# Antibody Fv design against a B box-type domain-containing protein

Target, a B box-type domain-containing protein from Thermoproteaceae: MKCEICLINEASRVCRICGRHVCLDDYDEGRGICSICSSTLCYICGERLAVSLCARCGKPICRVHSVRVGLIRYCLNCAKELGVLKQPSHQSTGIPQ

Starting Fv, with heavy and light chains each numbered sequentially: VH: QVQLQQSGAELVKPGASVKISCKASGVTFTDVDFNWVKQRPGKGLEWIGQINLYNGKTNYNGKFKGKATLTADKSSSTAYMQLSSLSSEDSAVYFCARSDVENNQKEMDYWGQGTSVTVSS VL: DIQMTQTTSSLSASLGDRVTISCRASQDVLFRLNWYQQKPDGTVKLLIYYIRVLQSGVPSRFSGSGSGTDYSLTISNLEQEDIATYFCQQDVTKRYTFGGGTKLEIK

All structures and binding outcomes described here were computed predictions, and none was measured in an experiment.

1. With light F31->L, binding to the target was likely to be far poorer than that of the starting design. In CDR-L1, the phenylalanine had rested against target A50, V51, S52 and L53, whereas the leucine mutant could not be placed on the target with confidence. Leucine is hydrophobic too, so the loss suggested that this patch needed the broad, flat face of the ring. Light F31 was kept.

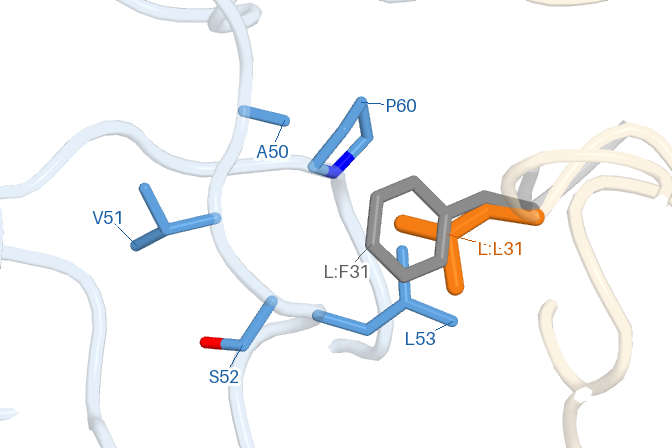
Light F31->L superimposed on the earlier pose, with the old side chain in gray, the new one in orange, and target A50, V51, S52, L53 and P60 in blue. Each close-up shows one of several predicted models, with close polar atoms joined by dashes; the text counts only contacts that most of the models share.

2. The light R52->S mutant's predicted affinity sank far below that of the best design so far. This CDR-L2 arginine had leaned on target L53 and hydrogen-bonded to the backbone of target C54, and no reliable binding mode emerged with serine. The short side chain presumably could not reach the same partners, which may have mattered in this particular sequence background. The starting design stayed in place.

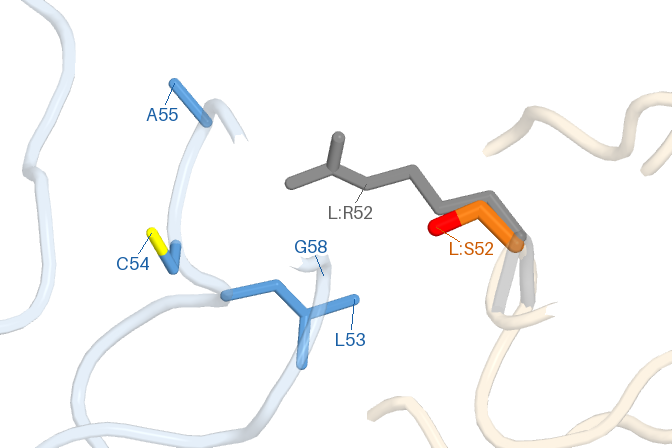
Light R52->S overlaid on the earlier pose, beside target L53, C54, A55 and G58.

3. Introducing light I51->V sharply lowered predicted binding. The CDR-L2 isoleucine had made a nonpolar contact with target L53, and with valine the arrangement of the complex became uncertain. Valine keeps the branched shape but is one carbon smaller, so a loss of reach or of support for the loop was plausible, although the contact alone hardly explained so large a drop. The replacement was discarded.

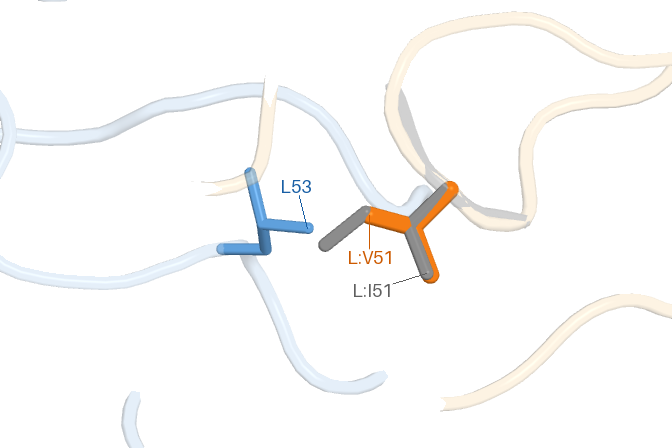
Light I51->V superimposed on the earlier pose, next to target L53.

4. Heavy K106->Q made the Fv bind the target better in the prediction. The CDR-H3 lysine had no consistent partner, while the glutamine settled against target S39. A neutral amide may have suited this small polar residue on the target's helix better than a long, charged side chain. Elsewhere, heavy K65 gained a salt bridge with target D25, heavy N104 a hydrogen bond to target R31, and light T93 a contact with target I5. In exchange, light F31 lost touch with target V51, light I51 left target L53, and light R32 gave up its hydrogen bond to the backbone of target S39. The heavy chain now shared an interface previously made by the light chain, and this mutant became the best design so far.

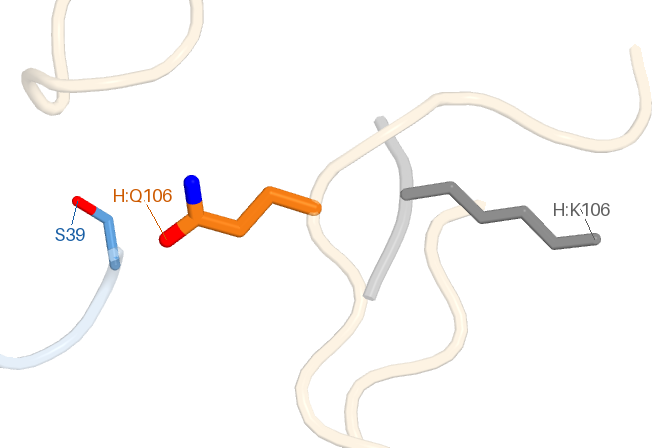
Heavy K106->Q shown with target S39.

5. For the light Y50->N mutant, modelled binding was much weaker than that of the best design so far. The CDR-L2 tyrosine had lain against P60 in a target strand, and the asparagine version found no dependable position on the target. Aromatic rings often stack well on proline, and a small polar amide probably could not supply that surface. The tyrosine was retained.

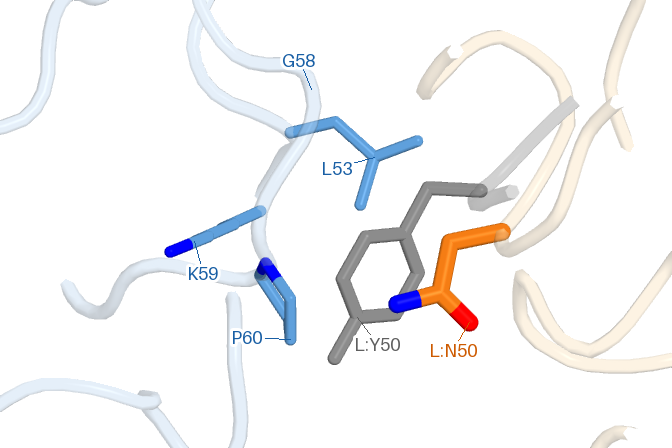
Light Y50->N among target L53, G58, K59 and P60.

6. When light V92->N was made, binding was expected to be far poorer. The CDR-L3 valine had used its backbone to hydrogen-bond to target S39, and the mutant gave no trustworthy complex to compare. Asparagine has the same backbone groups, so the effect was probably indirect: a branched, nonpolar side chain may have helped hold the loop where the bond could form. The replacement was not carried forward.

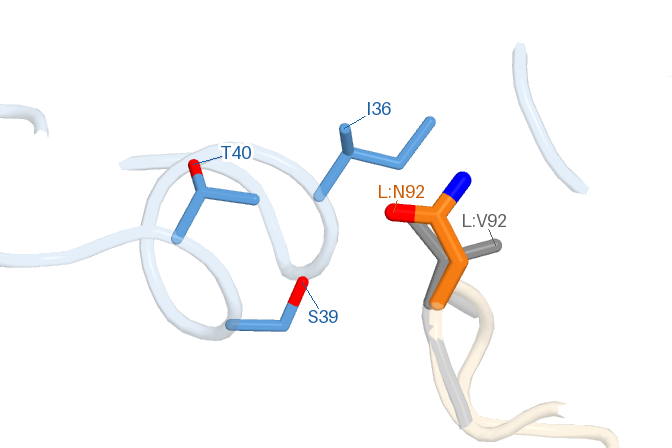
Light V92->N overlaid on the earlier pose, near target I36, S39 and T40.

7. The mutant combining light R52->I and light T93->L had a computed affinity far below that of the best design so far. Light R52 had hydrogen-bonded to the backbone of target C54, and light T93 in CDR-L3 had sat against target I5 and I36. The new residues' contacts could not be read because the docking was uncertain. Isoleucine cannot make a side-chain hydrogen bond, and leucine might have crowded the threonine's site, but neither replacement could be singled out. Both were dropped.

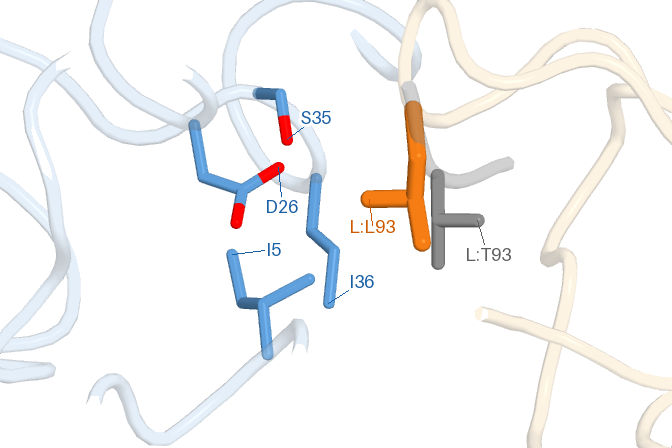
Light T93->L shown with target I5, D26, S35 and I36.

8. Introducing heavy D31->N together with light R52->S raised predicted binding. Heavy position 31, in CDR-H1, had no lasting contact with the target as either aspartate or asparagine. Light S52 gave up the arginine's hydrogen bond to the backbone of target C54 and only grazed target G58, while light Y50 gained a contact with target K59. The same serine had fared very badly in mutant 2, so its effect evidently depended on context, perhaps on heavy Q106, heavy N31 or both. Neither new replacement could take the credit alone, and both entered the best design so far.

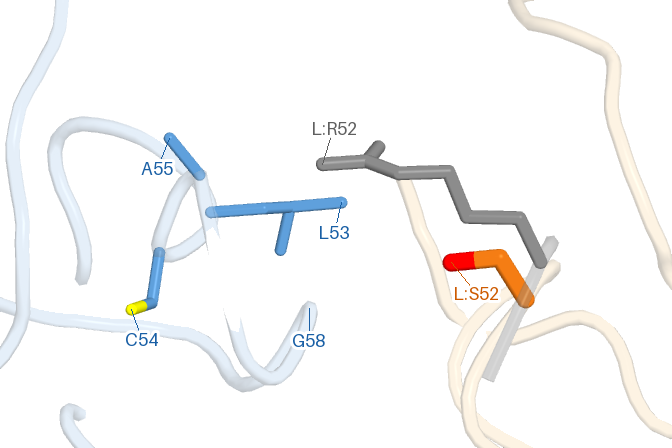
Light R52->S beside target L53, C54, A55 and G58.

9. Light R32->L paired with light V53->Y made the Fv bind far worse, as modelled. Light R32 in CDR-L1 had pressed against target S39, and light V53 in CDR-L2 against target G58 and K59. The double mutant had no well-defined placement. Removing the arginine's reach and charge could have been responsible, as could putting a large ring where a compact valine had met the target strand. Neither replacement was kept.

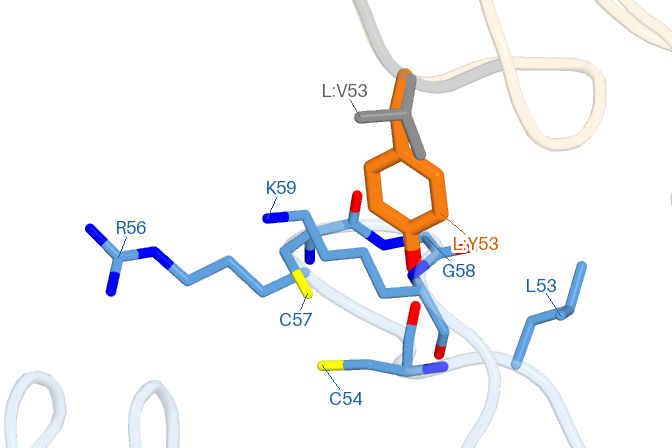
Light V53->Y superimposed on the earlier pose, with target L53, C54, R56, C57, G58 and K59.

10. For the light V92->I mutant, predicted binding was stronger than that of the best design so far. Isoleucine preserved the backbone hydrogen bond to target S39, and the differences appeared elsewhere. Heavy Q106 gained its own hydrogen bond to target S39, and heavy K57 in CDR-H2 gained one to the backbone of target Y27. Light L30 lost contact with target T40, as did light T93 with target I36. The larger side chain, still nonpolar and branched close to the backbone, may have adjusted how the Fv sat in a way that favored these heavy-chain bonds. The replacement was carried forward.

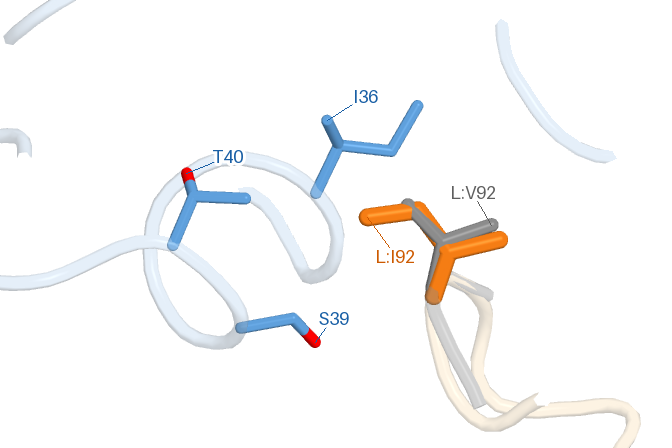
Light V92->I next to target I36, S39 and T40.

11. With light R32->Y, binding to the target was likely to be much poorer. The arginine had lain against target S39, and with tyrosine no convincing complex was found. Because heavy Q106 and light I92 also converged on that serine, a rigid ring may have fitted less easily than a flexible chain, though the lost charge could also have mattered. Light R32 stayed.

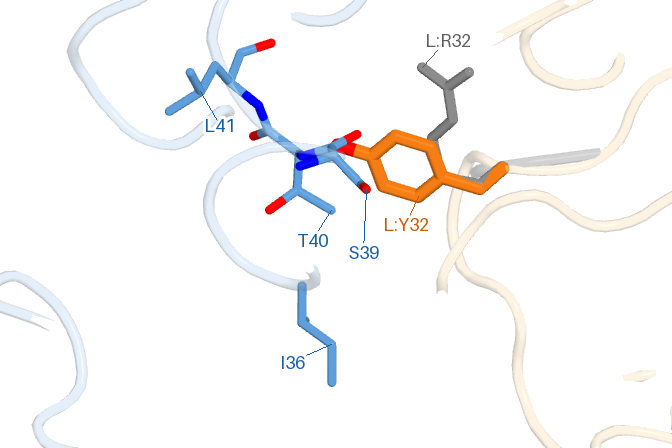
Light R32->Y overlaid on the earlier pose, near target I36, S39, T40 and L41.

12. The light R32->N mutant's predicted affinity fell far below that of the best design so far. Asparagine kept the contact with target S39 and even added a hydrogen bond to its backbone, while heavy K57 lost its bond to the backbone of target Y27. This exchange did not readily explain the size of the drop. Taken with the tyrosine result, it suggested that arginine's length or positive charge was worth more than an extra local hydrogen bond. The mutant was set aside.

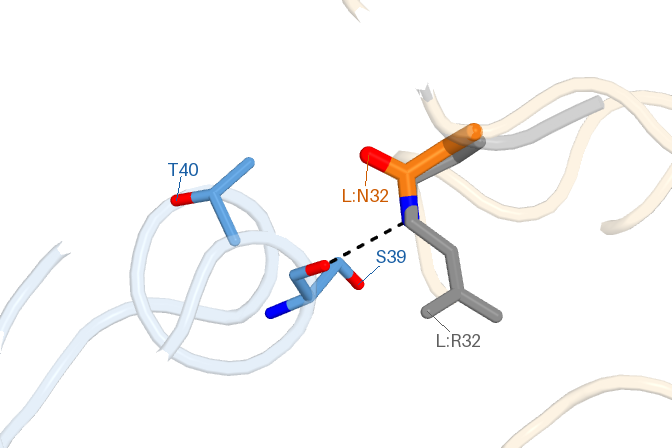
Light R32->N shown with target S39 and T40.

13. Introducing light I92->P greatly lowered computed binding. Proline touched target I36, but the backbone hydrogen bond to target S39 disappeared and the Fv shifted on the target. Light D1 gained a backbone-to-backbone hydrogen bond with target C6, light Q27 bonded to the backbone of target E4, and light F31 met target S52. Meanwhile, heavy K57 and N104 lost their hydrogen bonds to target Y27 and R31, respectively, and heavy Q106 no longer rested on target S39. Proline lacks a backbone NH and restricts backbone shape, so it probably disturbed CDR-L3 more than the new contacts could offset. The isoleucine was retained.

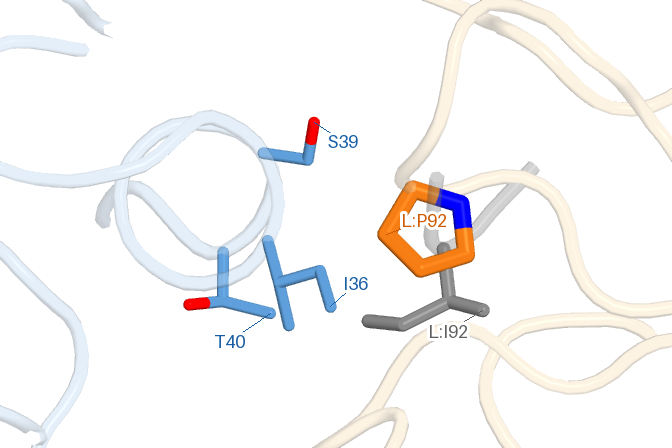
Light I92->P beside target I36, S39 and T40.

14. Light T93->S made the Fv bind the target worse in the prediction. Threonine had touched I5 in a target loop, whereas serine held no stable contact. Both carry a hydroxyl, so the likely cause was the missing methyl group, which could offer the target isoleucine a small nonpolar surface. The best design so far was unchanged.

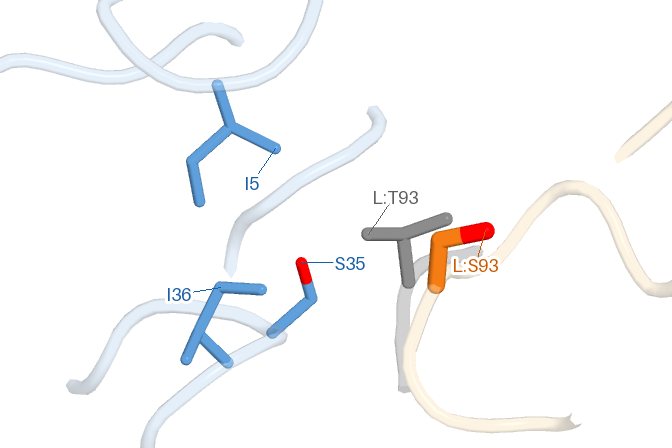
Light T93->S near target I5, S35 and I36.

15. For the mutant carrying light F31->R and light K94->E, expected binding was far weaker than that of the best design so far. Light F31 had by now nestled among target T40, A50, L53 and P60, while light K94 in CDR-L3 only brushed target D25, D26 and S35. The mutant could not be docked reliably. Arginine would have brought a charge into a largely nonpolar patch, and glutamate a negative charge near the target's aspartates. Either could have hurt, and both were discarded.

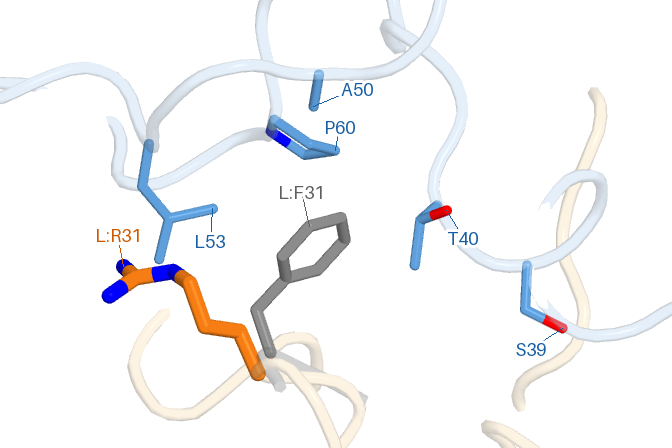
Light F31->R superimposed on the earlier pose, among target S39, T40, A50, L53 and P60.

16. When light V53->N was made, binding was predicted to be poorer. Valine had covered target G58 and K59, while asparagine touched target G58 and hydrogen-bonded to its backbone. Light R32 regained its bond to the backbone of target S39, and light T93 its contact with target I36. However, heavy K57 and N104 lost their hydrogen bonds to target Y27 and R31, and heavy Q106 lost its packing against target S39. The light-chain gains seemed to come at the heavy chain's expense, and the valine was kept.

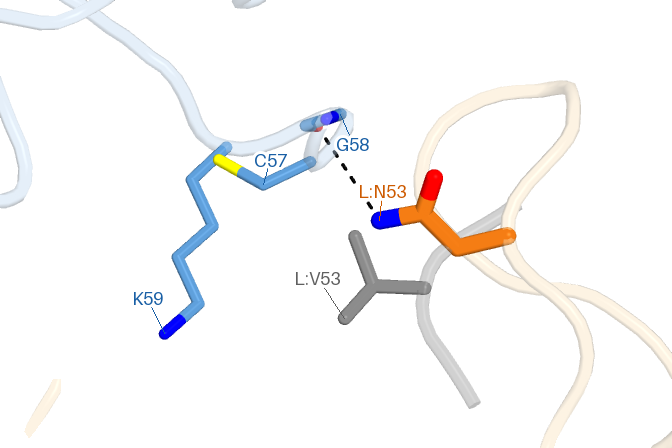
Light V53->N shown with target C57, G58 and K59.

The best design overall was mutant 10, which carried heavy D31->N, heavy K106->Q, light R52->S and light V92->I. It was predicted to bind far better than the starting design, and its interface was modelled with confidence.

Final sequence: VH: QVQLQQSGAELVKPGASVKISCKASGVTFTNVDFNWVKQRPGKGLEWIGQINLYNGKTNYNGKFKGKATLTADKSSSTAYMQLSSLSSEDSAVYFCARSDVENNQQEMDYWGQGTSVTVSS VL: DIQMTQTTSSLSASLGDRVTISCRASQDVLFRLNWYQQKPDGTVKLLIYYISVLQSGVPSRFSGSGSGTDYSLTISNLEQEDIATYFCQQDITKRYTFGGGTKLEIK

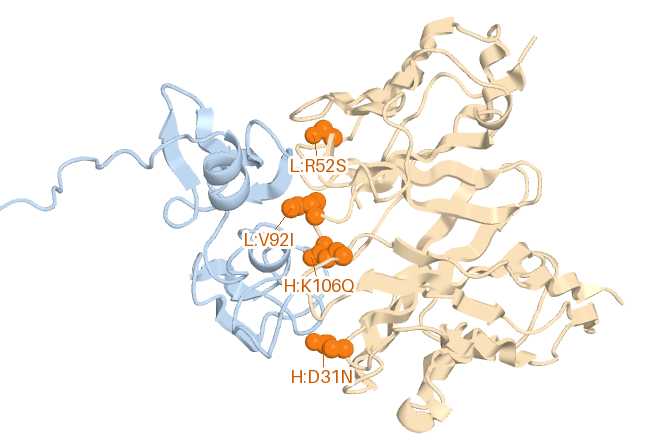
The whole final complex, with the target in pale blue, the Fv in pale orange, and the side chains that differ from the start as orange spheres.

The predictions favored a binder that covered the target's strands and neighboring loop residues with aromatic and compact nonpolar side chains. That meant phenylalanine at light 31 against target T40, A50, L53 and P60, tyrosine at light 50 against target K59 and P60, and valine at light 53 against target G58 and K59. Isoleucine was preferred to valine at light 51, though this was tested only in the starting design. Serine at light 52 was favored only in the company of heavy Q106 and N31.

Around target S39, the predictions favored a long, positively charged arginine at light 32, a neutral glutamine at heavy 106, and a branched nonpolar residue at light 92, preferably isoleucine, with its backbone available for hydrogen bonding. Threonine at light 93 supplied the contact with target I5. Polar links from heavy K57, N104 and framework K65 to target Y27, R31 and D25, respectively, completed the interface, although those heavy positions were never varied.

The predictions argued against removing the rings at light 31 and 50, replacing the arginine at light 32, putting asparagine or proline at light 92, and trimming light 93 to serine. They also disfavored asparagine at light 32 or 53, where a new local hydrogen bond came with a loss of heavy-chain contact elsewhere.